The starting design is a 118-residue nanobody directed at an acyl carrier protein from Cystobacterineae. All structures and binding outcomes described here are computational estimates, and none has been measured. Residues are numbered sequentially along each chain, without an antibody numbering scheme.

Target: MEAQTPVEPQAVSAYLTRLWSQLLQRDVNPSDDFFDVGGSSLAAIRMVMEVQSAYHIEIDVETFFEQSSINRLTDIIVKGVSQSAGAKKQ

Starting design: QVQLVESGGGLVQPGGSLRLSCVASGFTSRRYLLNWFRQAPGKEREFVAGVVAGEGITYYADSVKGRFTVSRDDAKNTVYLQMNSLKPEDTGVYYCKRFDIPTKESLWGQGTQVTVSS

Predicted structure:
Amino acid sequence: MEAQTPVEPQAVSAYLTRLWSQLLQRDVNPSDDFFDVGGSSLAAIRMVMEVQSAYHIEIDVETFFEQSSINRLTDIIVKGVSQSAGAKKQ
Amino acid sequence: QVQLVESGGGLVQPGGSLRLSCVASGFTSRRYLLNWFRQAPGKEREFVAGVVAGEGITYYADSVKGRFTVSRDDAKNTVYLQMNSLKPEDTGVYYCKRFDIPTKESLWGQGTQVTVSS
């Protein structure tokens, strides 16, 4: 798993695309709104929790509900991993 | 017309408990997130715990898992934060925030002070 290394946005986007496609049982595009392509609030919470675990970051659930695309979540993850990497010594 | 009011804060010894309330009025949507945040002096607000209304799914920051519990009383339009095993690092102003899922609008409460000190 490449999730805990300094990550390229493309790698994060590809991971999220596969995760969403599996959860929703359909192809998805990075600009799709999670709820428009069949996501439920329950699925959103489960997806966010899985991503938090995979990348060892905290994600503000409300921020995802505000803009529910892979593109937005990629940005959140990349920033979160960078901040976590800077604080990980200890 | 819409309003969130927190209460239940106070001074408590380490290891103690408090229950915070967030009472909502004036809202018409049943689809919302209700999140608790806290802010220590000199720090940014940080997420503590939350719930998805209707589905009842709760979620927690790692720092409070196992110590804090979110619950609801829909008849009173109230969300609670039960805080157990309190530590000095839990000190701060606690805010509830309601995010309306259909409109994506948010409202903050005014906050309630929690101080954990001997």

The nanobody sits on a largely helical surface. Its CDR2 residues V52, E55, I57 and Y59 cover a hydrophobic patch formed by target L42, I45, M49 and V61. L33 in CDR1, with F99 and I101 in CDR3, covers target V61, E62, F65 and E66. Binder K97 forms a salt bridge with target E62, and binder K104 hydrogen-bonds to the backbone of target E66. Each step edits the baseline, the best design so far.

## Step 1: Aromatic rings in CDR2

With I57->Y and Y59->W in place, the target is predicted to be engaged better than by the starting design. Y57 retains the contacts with target L42 and I45 and also reaches R46, while W59 lies on target I45, M49 and V61, as the tyrosine did. Framework D62 also no longer sits near the like charge of target E58. Larger rings plausibly cover the hydrophobic patch more fully, although their contributions cannot be separated. Both edits enter the baseline.

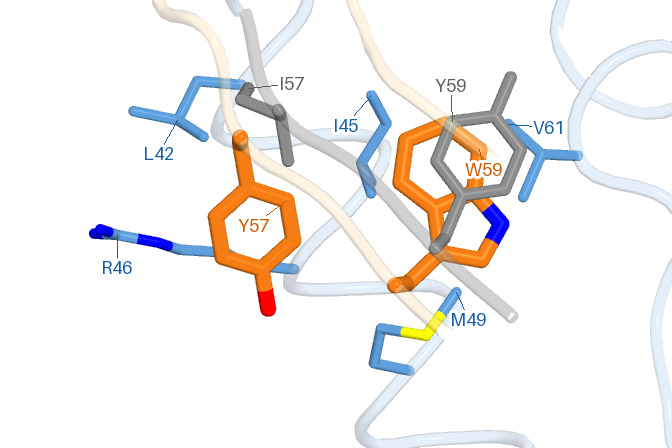
I57->Y and Y59->W beside target L42, I45, R46, M49 and V61, with old side chains gray, new ones orange and target residues blue. Throughout, dashed lines are the polar contacts of just the one model drawn; the discussion ignores those that don't recur across predictions.

## Step 2: Positions 31 and 106

Introducing R31->N and S106->D lowers the predicted affinity, so neither is kept. CDR1 position 31 only grazes target S41 with either side chain. In CDR3, S106 hydrogen-bonds to target E62, whereas aspartate sets a negative charge beside that glutamate. Repulsion is the likelier cause of the loss.

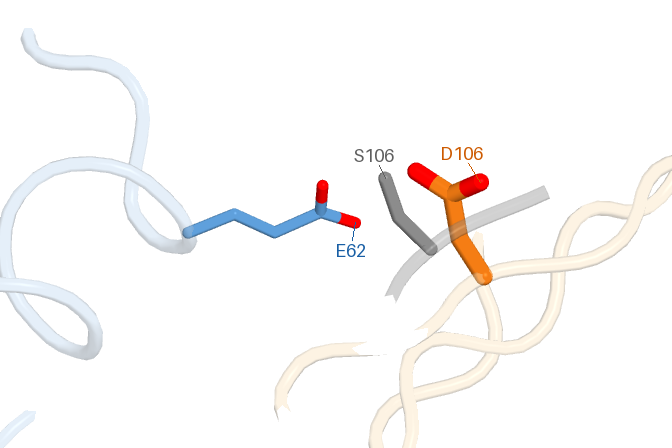
S106->D beside target E62.

## Step 3: Positions 33 and 101

For L33->F with I101->V, computed affinity is lower than the baseline's, and the pair is dropped. F33 adds target V61 to the leucine's contacts with E62 and F65. The shorter V101, however, leaves target F65 and merely brushes S41. Binder V52 also loses target I45, and W59 loses target V61. These losses may outweigh what the ring adds.

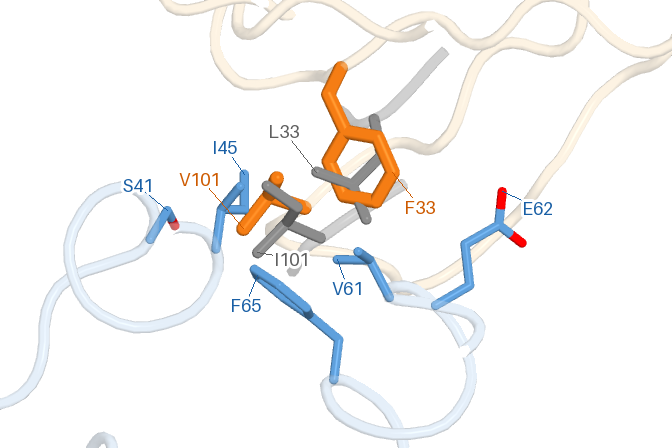
L33->F and I101->V with target S41, I45, V61, E62 and F65.

## Step 4: Positions 33 and 59

Given L33->I and W59->Y, the binder is expected to bind worse, and the baseline stands. L33 rested on target E62 and F65, and W59 on target I45, M49 and V61. The variant cannot be placed reliably, so its contacts are unknown. Earlier branching at 33 or a smaller ring at 59 could each loosen the fit.

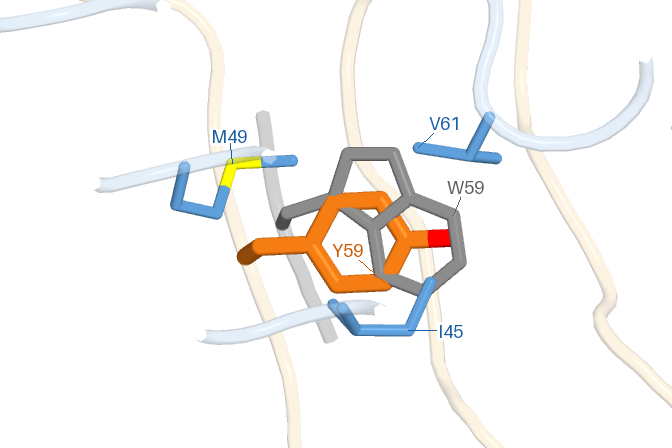
W59->Y with target I45, M49 and V61.

## Step 5: Positions 55 and 59

The variant carrying E55->F and W59->I is predicted to bind far less tightly than the baseline and is discarded. No dependable pose emerges. The edits replace the glutamate lying against target L42 and the broad ring covering target I45, M49 and V61. Isoleucine may be too small for that surface, but the phenylalanine could also be responsible.

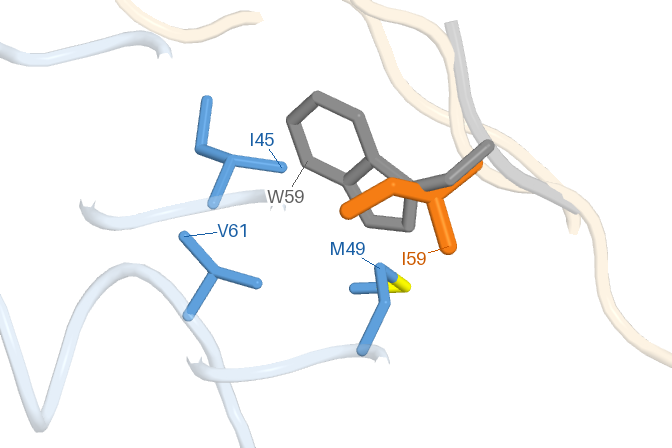
W59->I, laid onto the earlier design's pose, with target I45, M49 and V61.

## Step 6: Positions 57 and 99

With Y57->M and F99->L, modelled engagement is worse than the baseline's, and neither edit is retained. M57 keeps target L42 and I45 but loses R46, while L99 keeps target F65 and E66 but loses E62. New salt bridges join binder K97 to target E66 and binder K104 to target D33, and binder I101 meets target F35. These gains apparently do not make up for removing the rings.

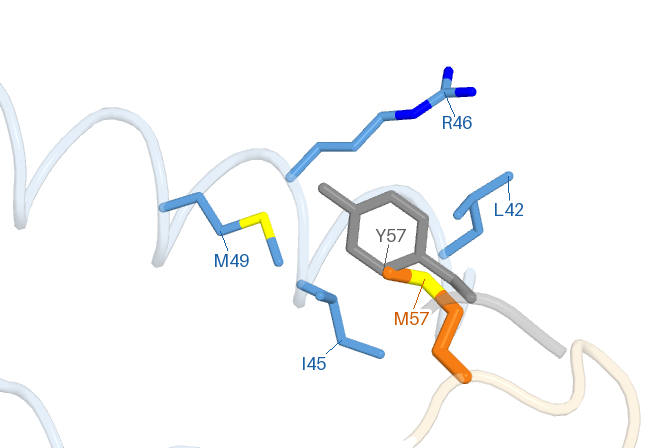
Y57->M with target L42, I45, R46 and M49.

## Step 7: Two positions in CDR1

Introducing L33->F and N35->Q raises the predicted affinity, and both join the baseline. F33 again spans target V61, E62 and F65. N35 had no stable contact, whereas the longer glutamine just reaches target V61 and E62. Binder F99 gives up target E66. Since F33 also appears in the weaker variant of step 3, its value may depend on Q35, on retaining I101, or on both.

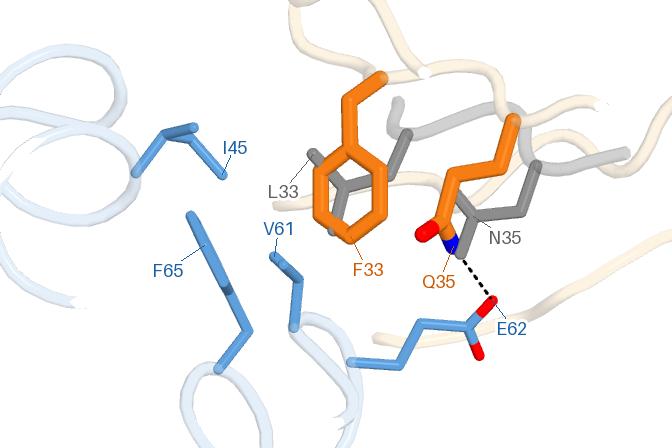
L33->F and N35->Q with target I45, V61, E62 and F65.

## Step 8: Polar side chains in CDR2

For Y57->Q with W59->R, computed affinity is far lower, and the baseline is unchanged. The rings covered target L42, I45, R46 and M49, and without them no reliable pose is found. Flexible polar side chains are probably poor partners for this mostly nonpolar patch.

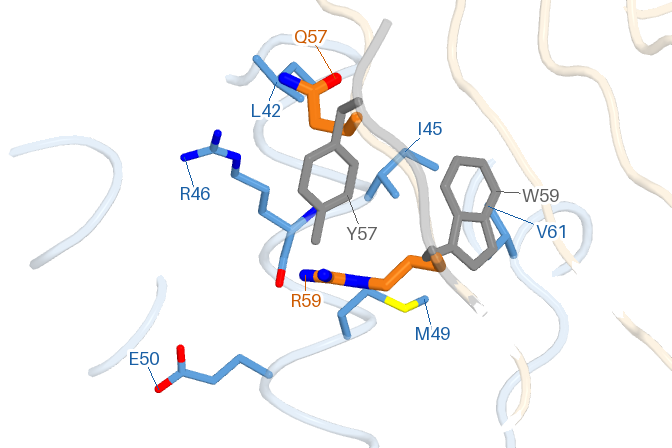
Y57->Q and W59->R, laid onto the earlier design's pose, with target L42, I45, R46, M49, E50 and V61.

## Step 9: Asparagine at 97

Given K97->N, the binder is expected to bind worse, so the lysine stays. K97 both packs against target E62 and pairs with its charge, while the short, neutral asparagine scarcely reaches it. This single edit suggests that length, positive charge or both matter here.

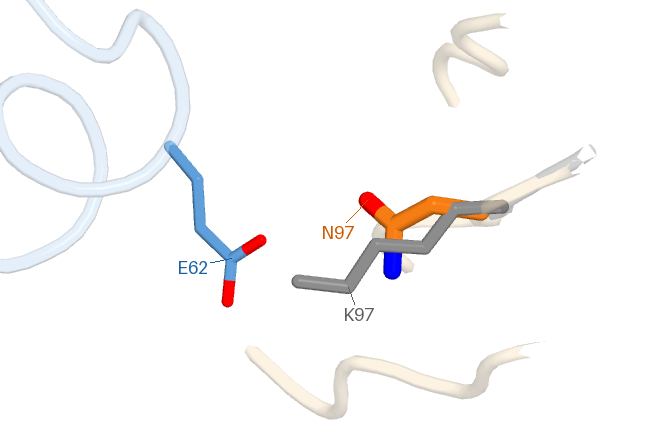
K97->N beside target E62.

## Step 10: Arginine at 33

Taken alone, F33->R is predicted to bind far less tightly than the baseline and is rejected. The phenylalanine lay across target V61, E62 and F65, and the arginine variant has no trustworthy pose. Although target E62 offers an opposite charge, the flanking valine and phenylalanine probably call for a nonpolar partner.

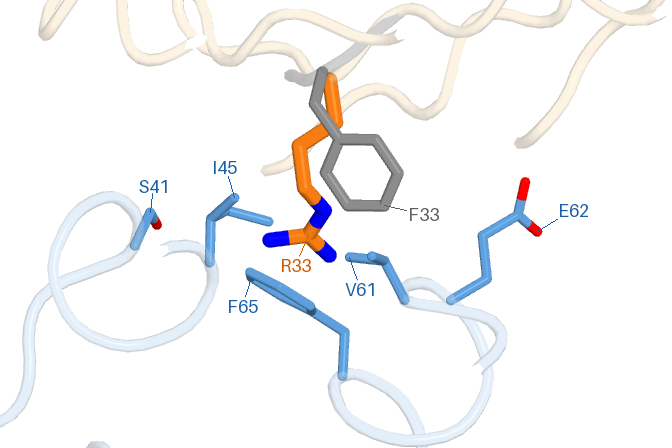
F33->R, laid onto the earlier design's pose, with target S41, I45, V61, E62 and F65.

## Step 11: Isoleucine at 52

With V52->I in place, the target is predicted to be engaged better, and the edit is carried forward. In the baseline, this CDR2 valine only skims target S41 and L42. Isoleucine packs against both and reaches I45. Its extra carbon appears to fill a small gap while preserving the branched, hydrophobic character of the position.

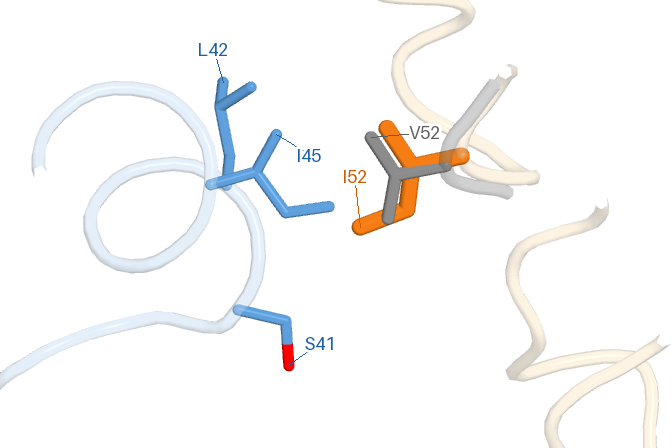
V52->I with target S41, L42 and I45.

## Step 12: Arginine at 59

Introducing W59->R lowers the predicted affinity sharply, and the tryptophan remains. The binder adopts a different pose, in which R59 keeps target M49 and forms a salt bridge with target E50 but loses I45. The new charge pair seems a poor exchange for hydrophobic coverage, consistent with every other variant that removes W59.

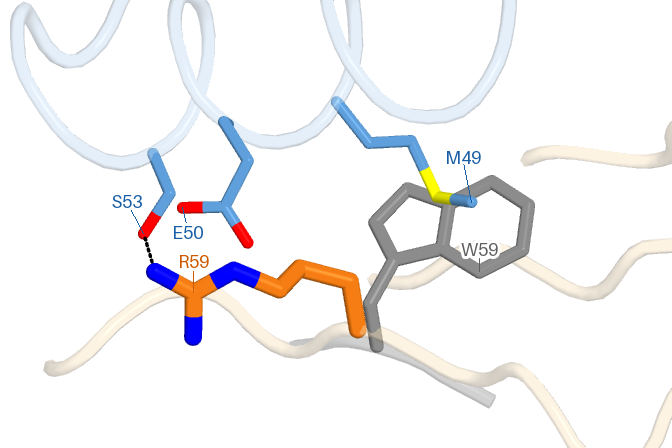
W59->R, with the old binder laid onto the new pose, beside target M49, E50 and S53.

## Step 13: Glutamine at 31

For R31->Q, computed affinity is similar to the baseline's, so the edit is not adopted. Arginine only grazes target S41, and glutamine makes no lasting contact. Position 31 appears peripheral, which supports S106->D as the more likely source of the loss in step 2.

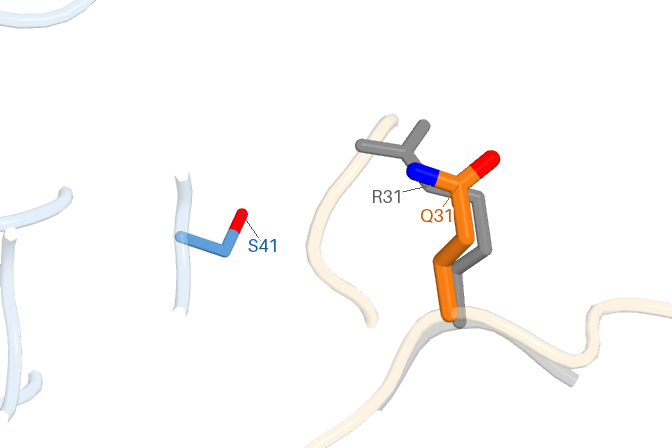
R31->Q near target S41.

## Step 14: Leucine at 35

Given Q35->L, the binder is expected to bind far worse, and the glutamine is retained. Q35 lightly touches target D60, V61 and E62. Leucine packs against E62 alone, and binder I52 loses target S41. An amide may suit these acidic surroundings better than a hydrocarbon, but the contacts do not explain so large a loss.

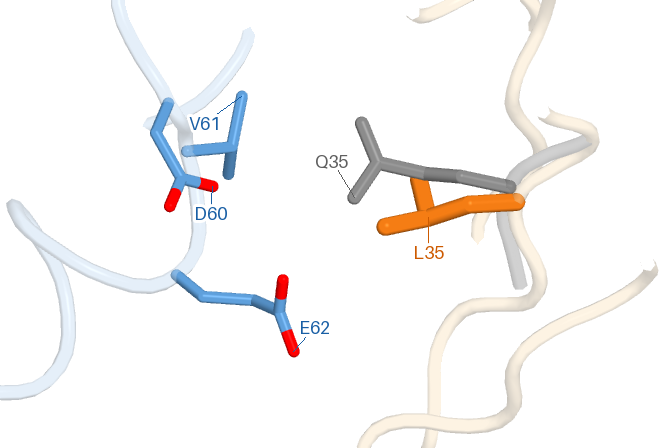
Q35->L with target D60, V61 and E62.

## Step 15: Positions 97 and 101

The variant with K97->M and I101->L is predicted to bind less tightly than the baseline and is set aside. Methionine approaches lysine in length but forms no salt bridge and makes only slight contact with target E62. L101 keeps target F65 and adds S41. Together with step 9, this points to the missing charge, although the leucine may contribute.

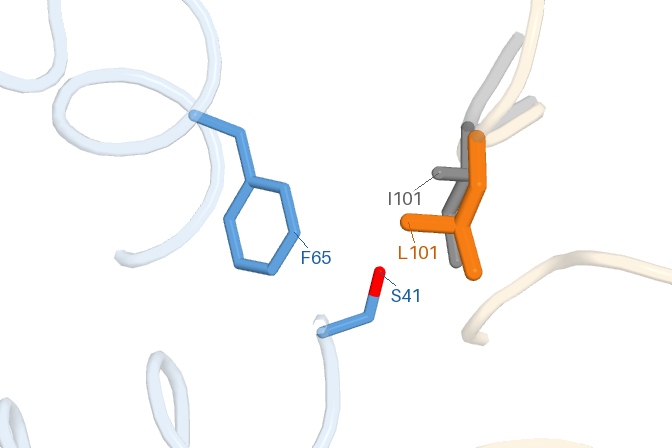
I101->L with target S41 and F65.

## Step 16: Positions 101 and 106

With I101->F and S106->V, modelled engagement is far worse, and neither edit is kept. F101 adds target S41 to its contact with F65, and V106 presses against target E62, which the serine only brushed. Meanwhile, binder I52 loses target S41 and binder E55 loses target L42. The added bulk may displace CDR2, and valine offers the glutamate no hydrogen-bonding side chain.

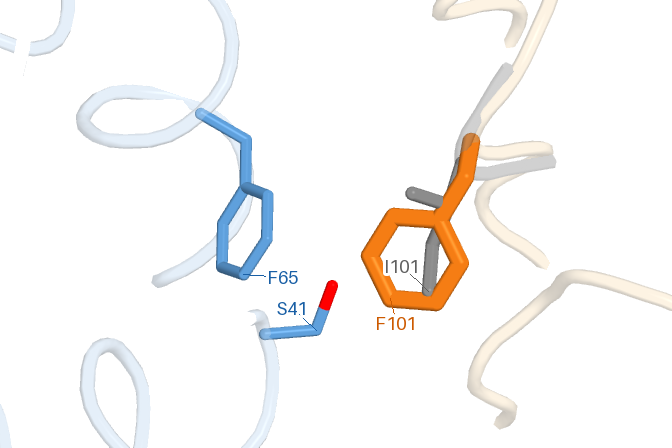
I101->F with target S41 and F65.

## Step 17: Positions 55 and 99

Introducing E55->I and F99->M greatly lowers the predicted affinity, leaving the baseline as it is. E55 lay against target L42 and F99 against target E62 and F65, but the variant yields no reliable pose. Either the loss of a rigid ring or the loss of a polar residue in CDR2 could be the cause.

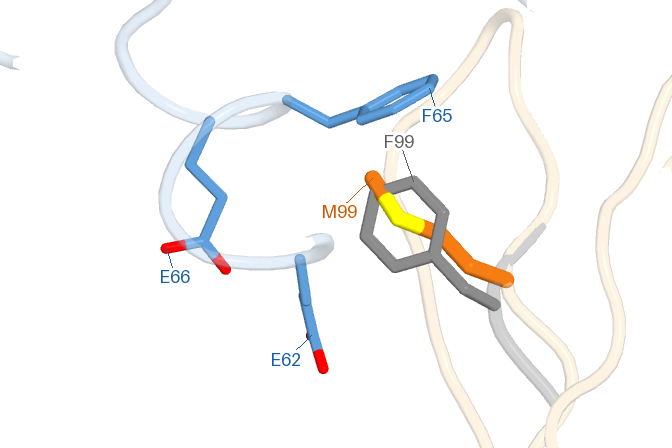
F99->M with target E62, F65 and E66.

## The resulting design

The best design is the baseline reached in step 11, which carries L33->F, N35->Q, V52->I, I57->Y and Y59->W. It is predicted to bind far better than the starting design, and its modelled interface is moderately confident.

Final design: QVQLVESGGGLVQPGGSLRLSCVASGFTSRRYFLQWFRQAPGKEREFVAGVIAGEGYTWYADSVKGRFTVSRDDAKNTVYLQMNSLKPEDTGVYYCKRFDIPTKESLWGQGTQVTVSS

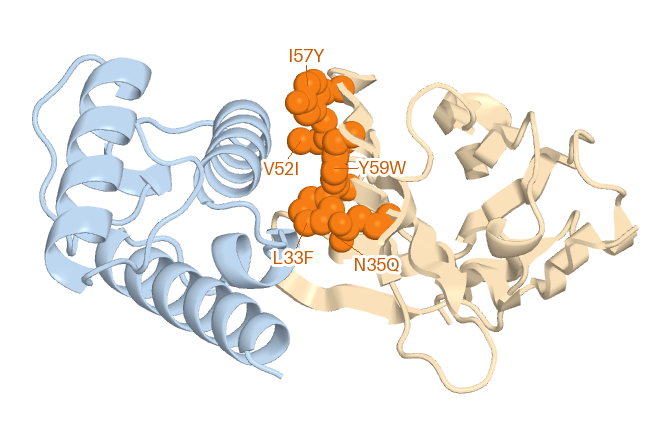
The final complex, with the target pale blue, the binder pale orange and side chains that differ from the start as orange spheres.

The predictions favor broad hydrophobic coverage of the target's helices. In CDR2, this means isoleucine at 52 against target S41, L42 and I45, tyrosine at 57 against target L42, I45 and R46, and tryptophan at 59 over target I45 and M49. Binder F33, which finally spans target I45, V61, E62 and F65, links this patch to the one covered by binder F99 and I101. Around target E62, the predictions favor a positive lysine at binder position 97, glutamine at 35 and a small polar serine at 106. Position 31 appears to contribute little.

The clearest edits to avoid are arginine at 33 or 59, leucine at 35 and asparagine at 97, each of which weakens predicted binding by itself. An acid near target E62 also looks unfavorable. Binder E55, Y57, F99, I101 and S106 are best retained, although they are replaced only in paired edits, so the evidence for each is weaker. Additional contacts or salt bridges are not sufficient in themselves, and the predictions favor added bulk where it fills a gap while preserving the hydrophobic packing and the charge pair with target E62.